The nanobody in this run covered a surface of Protein yippee-like made of the loop at the start of the chain, neighbouring strands, a serine-containing loop leading into a short helix, and part of the tail. No binding was measured: every structure and outcome here is a prediction.

Target sequence: MKNSVTFKKDSYWQARGKYSRRLNIRCKKCNHLICTYQKDGPGNLRRLYFDRIFSSKSLVDLQDKNLKKVSDLRCSNCKEILGIPYIYVKEKRKAFRLFQDAIIKKVIKISHFG

Starting nanobody: QVQLVETGGGLVQAGGSLRLSCAASGRTDDILVMAWFRQAPGTEREFVALIDITLETDYADSVKGRFVISRDNDKNMAYLQMNSLKSEDTAIYYCGAALNFRRKYGRKPKEYNYWGQGTQVTVSS

In silico complex, binder last:
């Protein structure tokens, strides 16, 4: 099996037009890299779905946790609050609702994925 | 097409220190995790430490408190500072890189896409 960096392709990906971008998400206060993320569809980044997080290891592991055991999203470097956990009711997905003014996002080009 | 080159191995007395370096080249923007594994003769390749692109780390119990992994994303380098070395630390040390994040712990060799050729560390009494 190929070990290439590829997008997760499931019903959520399909529902958003089979179009995704890889994002780096940084703390606005201290510029620390918080996570790498698969954004499905062209819309604004309002939510970080747990099932779309590529890094950090601790954030990826949240997919398997009960939401009641998930703390607020905070910068691992400066502890600034970046978002709060909740269920996106329409798809019953665990996510962080982001505080938009607390983060910086940058699209990472995917042209080198085979 | 990622190449990994380890340096810094050698002979050191018990209680001493060494610093290993792993230089990544090629298509390095995709490296999510860098790790050190080691293998002594007659044993399986053993997890030592990992560091992801956000600088979060994990360590094998046998090295925790003695070894420190670090990473410079701008230079595509990973480092392993090995302190308080013991004879059981003697092994060939391999740098590994993973491009695709796994939900599992990252401690299994099969989870890594690229490997260096290794550097020998020998700890004498």
């Amino acid at each position: 099996m190929k070990n290439s960096v590829t997008f997760k392709k499931d019903s959520y990906w399909q529902a958003r037009g089979k179009y995704s971008r890889r994002l780096n998400i940084r703390c606005k206060k201290c510029n620390h890299l918080i996570c790498t993320y698969q954004k499905d569809g062209p819309g604004n980044l309002r939510r970080l779905y747990f099932d779309r997080i590529f890094s950090s290891k601790s954030l990826v592991d949240l997919q398997d946790k009960n939401l009641k055991k998930v703390s607020d999203l905070r910068c691992s470097n400066c502890k600034e609050i970046l978002g709060i956990p909740y269920i996106y009711v329409k798809e019953k997905r665990k996510a962080f609702r982001l505080f938009q003014d607390a983060i910086i996002k940058k699209v990472i080009k995917i042209s080198h994925f085979g | 097409q990622v190449q990994l080159v380890e340096t810094g191995g050698g002979l050191v007395q018990a209680g001493g220190s060494l610093r290993l370096s792993c230089a990544a080249s090629g298509r390095t923007d995709d490296i999510l995790v860098m790790a050190w594994f080691r293998q002594a003769p007659g044993t399986e390749r053993e997890f030592v430490a990992l560091i992801d692109i956000t600088l979060e780390t994990d360590y094998a119990d046998s090295v925790k408190g003695r070894f420190v992994i670090s990473r410079d994303n701008d230079k595509n380098m990973a480092y392993l500072q090995m302190n308080s070395l013991k004879s059981e630390d003697t092994a060939i040390y391999y740098c590994g890189a993973a491009l695709n994040f796994r939900r599992k712990y990252g401690r299994k060799p099969k989870e890594y896409n690229y490997w260096g050729q290794g550097t020998q560390v020998t700890v004498s009494s």

Residues are numbered sequentially along each chain rather than by an antibody scheme, and all edits are to the binder. The starting design reached the target with all three binding loops, CDR1, CDR2 and CDR3, and served as the first lead.

## Candidate 1

R103G ranked better and became the current lead. The CDR3 arginine had lain against target V60 and Q63 and formed a salt bridge with D64, whereas glycine only grazed target K57. Elsewhere, binder Y114 gained contact with target N3. The loop may have settled differently, but the contacts do not readily explain why giving up a salt bridge helped.

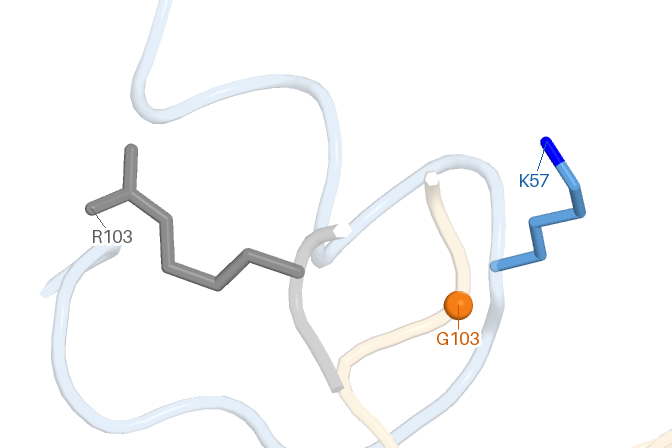
R103G near target K57, with the old binder laid onto the new pose; in close-ups, old side chains are gray, new ones orange and target residues blue. Here and below, any dashes link polar atoms that lie close in one sampled model; some don't hold up in repeat predictions, and the text doesn't count them.

## Candidate 2

R27L/L50D ranked far worse than the current lead. In CDR1, R27 had hydrogen-bonded to target S111, which a leucine side chain cannot do, while L50 in CDR2 had only brushed target K57. The pair could not be placed reliably on the target, and either edit could have been responsible.

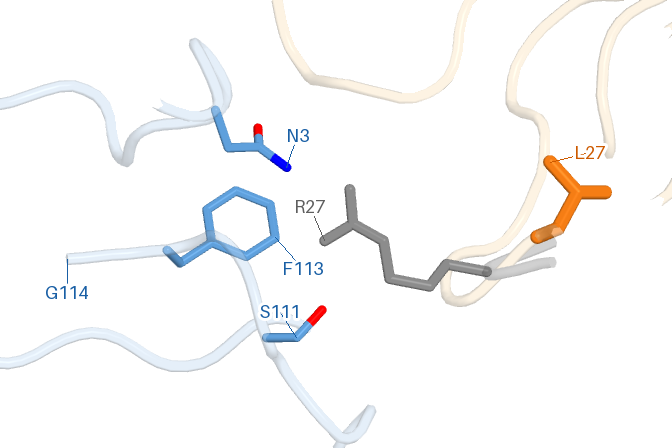
R27L with target N3, S111 and F113.

## Candidate 3

K104D/Y114P ranked worse. Binder K104 had formed a salt bridge with target D64, and binder Y114 had rested on and hydrogen-bonded to target N3. Neither replacement kept a stable contact. Aspartate would be expected to repel D64, and proline lacks tyrosine's reach, so both CDR3 edits may have contributed.

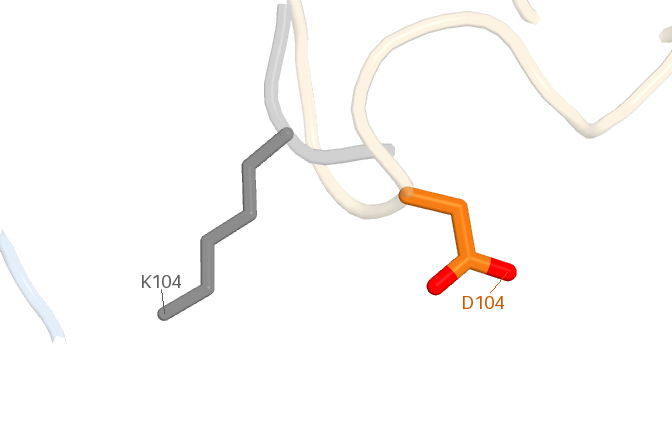
K104D, with the old binder laid onto the new pose and no target residue close enough to draw.

## Candidate 4

G103R/K104G/R107V/N113D ranked far worse, with no dependable binding arrangement. Among these CDR3 residues, only K104 had made a firm contact, its salt bridge to target D64. G103 and N113 had skimmed target K57 and K2 respectively, and R107 had no lasting partner. Losing the bridge or reshaping the loop might explain the result.

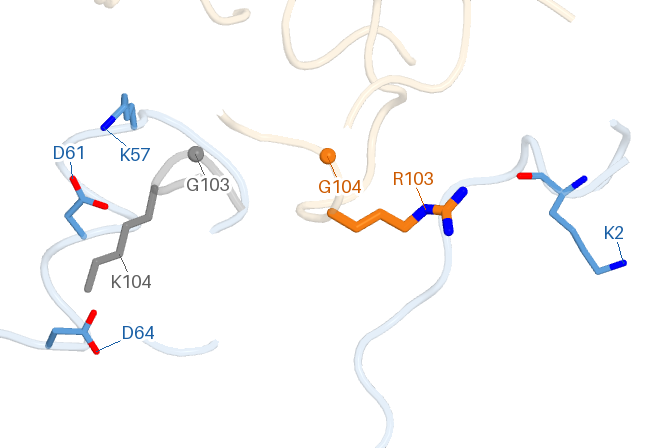
K104G and G103R laid onto the earlier pose, with target K2, K57, D61 and D64.

## Candidate 5

D52G/L99E also ranked far worse. D52 in CDR2 had sat against target S56 and hydrogen-bonded to the backbone of K57, while L99 in CDR3 had leaned on target N3. Glycine removed a side chain suited to accepting a backbone hydrogen bond, and glutamate put charge where a nonpolar group had been. The model found no convincing placement.

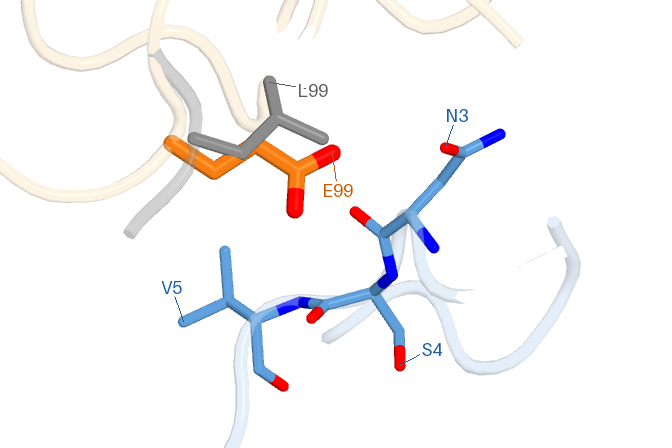
L99E laid onto the earlier pose, with target N3, S4 and V5.

## Candidate 6

With L50W/T54S, the design ranked far worse and its position became uncertain. T54 in CDR2 had nestled against target L33, S55 and S56, with a backbone hydrogen bond to H32. Serine lacks threonine's methyl group and may have filled that space poorly. Equally, a bulky tryptophan at the barely engaged binder position 50 may have crowded the loop.

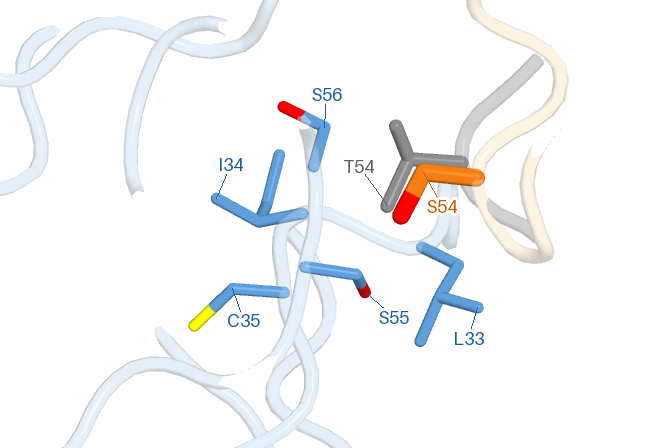
T54S with target L33, S55 and S56.

## Candidate 7

E56G/K104G ranked far worse. Binder E56 had lain along target S56 and S58, hydrogen-bonding to both and to the S58 backbone. A carboxylate suits such a cluster of donors, and glycine offers no substitute. The bridge from binder K104 to target D64 was removed too, so the lack of a reliable complex had more than one possible cause.

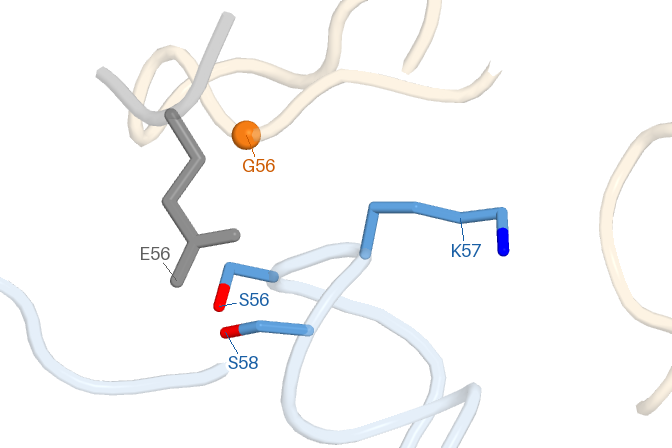
E56G with target S56, K57 and S58.

## Candidate 8

The combination L32D/E56V/D58E/L99R ranked far worse and yielded no trustworthy arrangement. Binder L32 and L99, which had rested against target R22 and N3 respectively, both became charged. Valine could not reproduce binder E56's hydrogen bonds to the target serines, while binder D58 had been only marginally near target K57. Aspartate might seem a natural partner for R22, but no benefit showed in this company.

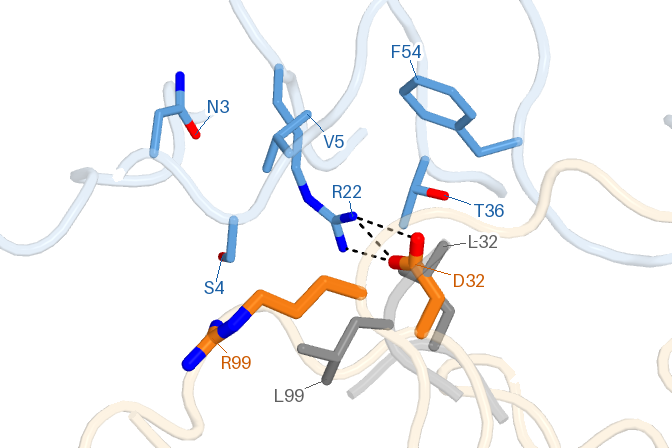
L99R and L32D with target N3, V5, R22, T36 and F54.

## Candidate 9

R27V/T54V ranked far worse, again without a settled placement. Valine could not supply binder R27's hydrogen bond to target S111. At binder position 54, beside target L33, S55 and S56, it kept threonine's shape but dropped the hydroxyl. Shape alone may be insufficient there, although the accompanying edit prevents that conclusion.

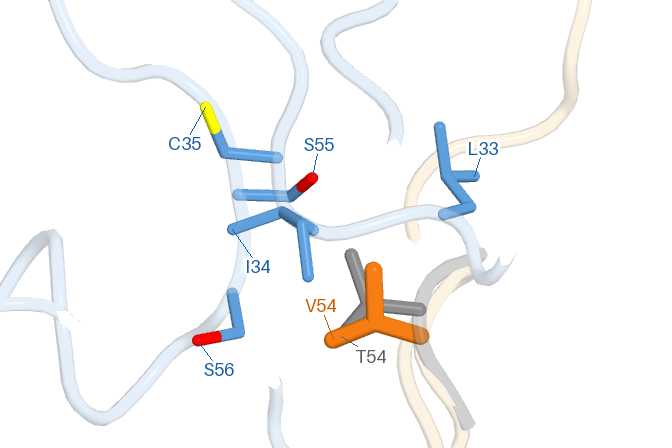
T54V with target L33, S55 and S56.

## Candidate 10

D52P/E56I ranked far worse. Both CDR2 acids had hydrogen-bonded to the target stretch from S56 to S58, where the helix begins. Exposed backbone NH groups at a helix start generally welcome carboxylates, and neither proline nor isoleucine has a side chain that can accept their hydrogen bonds. That plausibly explains why no credible complex emerged.

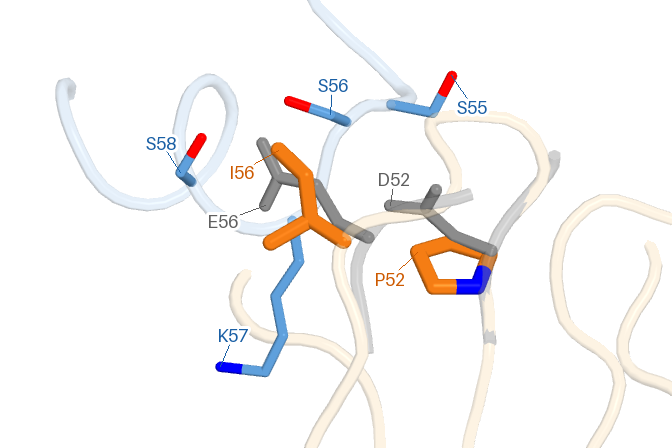
E56I and D52P laid onto the earlier pose, with target S55, S56, K57 and S58.

## Candidate 11

For L55G/E56G, the ranking was far worse and the placement unresolved. Binder L55 had only a glancing contact with target H32, so the more obvious loss was binder E56's bonding to target S56 and S58. Adjacent glycines may also have made CDR2 too flexible.

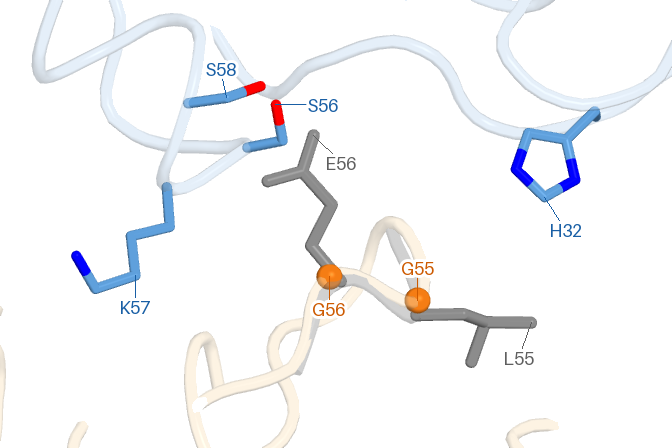
E56G and L55G laid onto the earlier pose, with target H32, S56, K57 and S58.

## Candidate 12

I53N/N113E ranked better, and both edits passed into the current lead. In CDR2, asparagine kept isoleucine's contact with target L33 and added hydrogen bonds to target T36 and S55. In CDR3, E113 had no persistent contact, where N113 had grazed target K2.

The interface also shifted. The backbones of binder D30 and L99 gained hydrogen bonds to target R22, and binder N100 gained one to the target S4 backbone. Binder T54 lost its contacts with target H32 and S55, and binder L99 no longer rested on target N3.

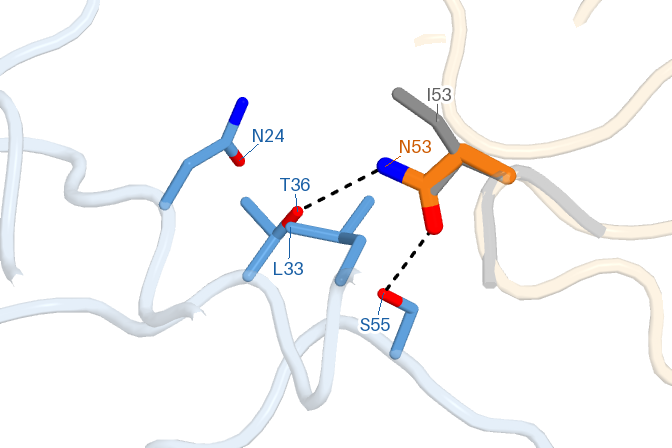
I53N with target N24, L33, T36 and S55.

## Candidate 13

R27L/D52Q ranked far worse than the current lead and could not be positioned with confidence. Binder R27 had by then been lying against target F113. Binder D52 still hydrogen-bonded to the target K57 backbone, and glutamine, though polar, is longer and uncharged. It may have fitted poorly, but its effect was not separated from the leucine's.

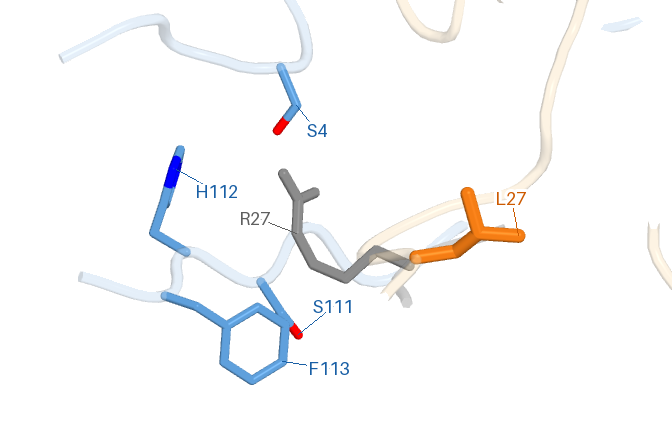
R27L laid onto the earlier pose, with target S4, S111, H112 and F113.

## Candidate 14

R27D/N100Y ranked far worse. Binder D27 only brushed target H112, where arginine had rested on F113. In CDR3, N100 had touched target V5 and hydrogen-bonded to T6 and to the backbones of S4 and T6. Tyrosine lay against target V5 and F54 but made none of those bonds, suggesting that aromatic bulk was a poor trade for a small amide.

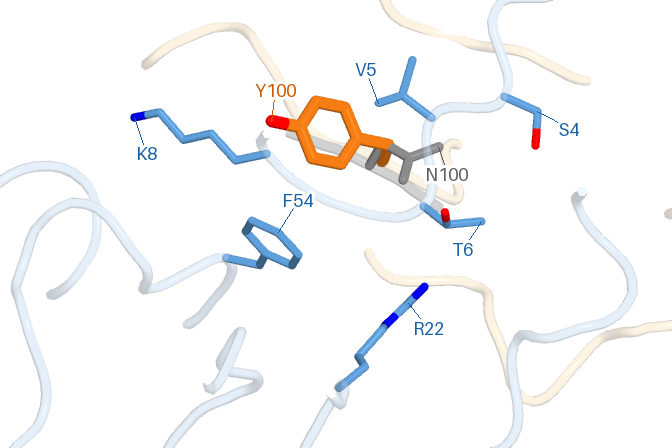
N100Y with target S4, V5, T6 and F54.

## Candidate 15

The single reversion N53I ranked far worse. Isoleucine still touched target L33, but the hydrogen bonds to target T36 and S55 disappeared. Binder L32 also lost contact with target R22 and T36, and binder L99 lost its backbone bond to R22, although binder T54 regained target S55. This isolated the value of asparagine, whose amide probably helped seat the neighbouring loops as well.

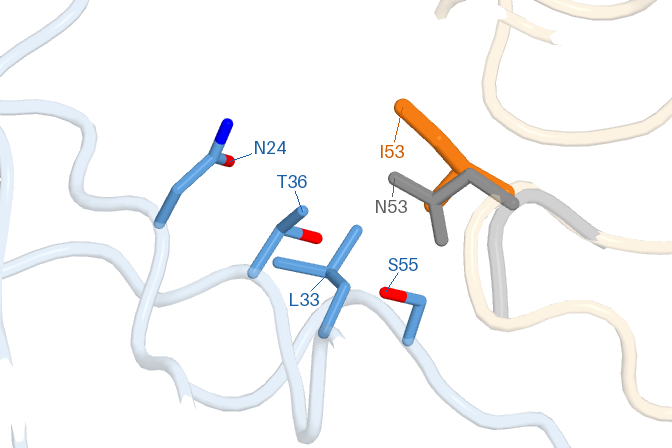
N53I with target N24, L33, T36 and S55.

## Candidate 16

L99I/K104G ranked better and took over as the current lead. Binder I99 kept the backbone hydrogen bond to target R22 and added contact with target S4, while binder T54 recovered its backbone bond to target H32. Binder K104 no longer had a stable partner in the preceding lead, which may explain why glycine was tolerated here. Neither edit was tested alone.

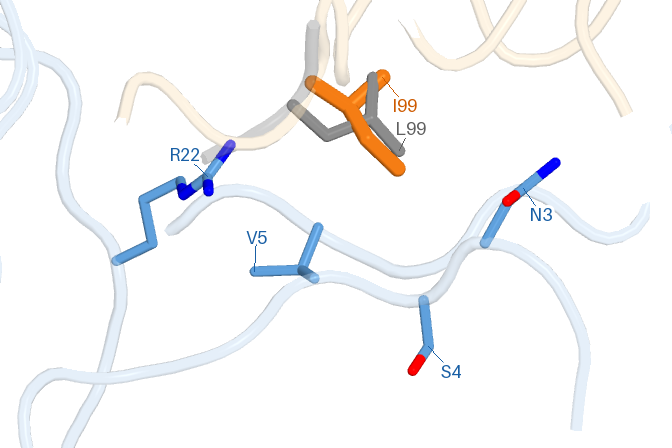
L99I with target N3, S4, V5 and R22.

## Candidate 17

L32T/E56Q/D58S/Y105K ranked far worse, leaving no reliable complex. Binder L32 had fitted against target R22, T36 and F54, a space the smaller threonine may have underfilled. Glutamine kept binder E56's length but removed its charge beside target S56 and S58. Binder D58 and Y105 had made only faint contacts near target K57, making them less obvious suspects.

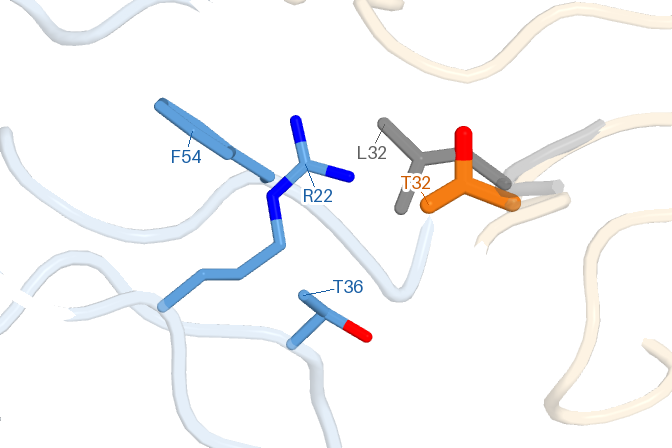
L32T laid onto the earlier pose, with target R22, T36 and F54.

## Candidate 18

D30I/F101S/G103R/Y105W ranked better and became the current lead. In CDR1, D30 had only skimmed the target, whereas I30 settled against the nonpolar target V5 and made a backbone hydrogen bond to R22. In CDR3, F101 had grazed target F54, but the smaller S101 sat against it and hydrogen-bonded to its backbone.

Binder R103, replacing an unengaged glycine, hydrogen-bonded to target Q63 and formed a salt bridge with D64. Binder W105 remained marginal near target K57, and binder R27 lost contact with target S111. No single edit can take the credit, and arginine's mixed history at position 103 suggests that its value depended on its neighbours.

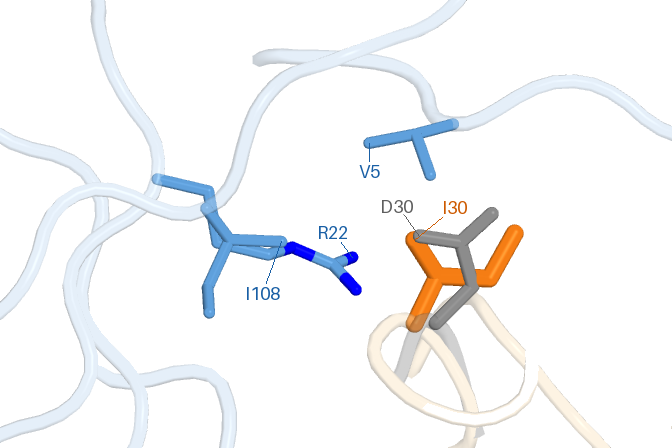
D30I with target V5, R22 and I108.

## What the predictions favor

Candidate 18 was the best design overall. It ranked far better than the start and had a confidently predicted interface. It carried D30I/I53N/L99I/F101S/K104G/Y105W/N113E, with the original R103 restored.

Final nanobody: QVQLVETGGGLVQAGGSLRLSCAASGRTDIILVMAWFRQAPGTEREFVALIDNTLETDYADSVKGRFVISRDNDKNMAYLQMNSLKSEDTAIYYCGAAINSRRGWGRKPKEYEYWGQGTQVTVSS

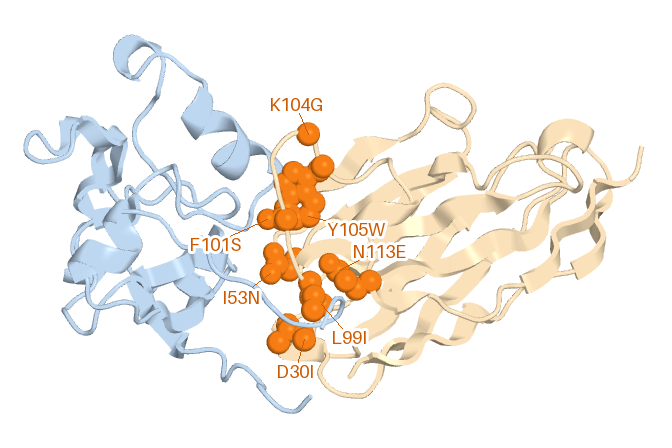
The final complex, with the target pale blue, the binder pale orange and side chains that differ from the start as orange spheres.

The predictions favor a polar CDR2. The clearest evidence is for binder N53, hydrogen-bonding to target T36 and S55. Acidic binder D52 and E56 suit the target stretch from S56 to S58, with binder T54 against target L33 and S56. Every candidate altering 52, 54 or 56 ranked far worse, though always with other edits present.

Around target S4, V5, R22 and F54, the models favor aliphatic side chains at binder positions 30, 32 and 99, alongside small polar N100 and S101 that bond to the target backbone. Binder Y114 covers target N3, and R103 can reach target Q63 and D64 in a suitable loop. Binder R27 changed partners along the target's tail, but no candidate replacing it ranked better.

The predictions argue against removing the CDR2 acids or returning position 53 to isoleucine. More tentatively, they disfavor charge at binder positions 32 and 99, and an aromatic ring in place of the amide at 100.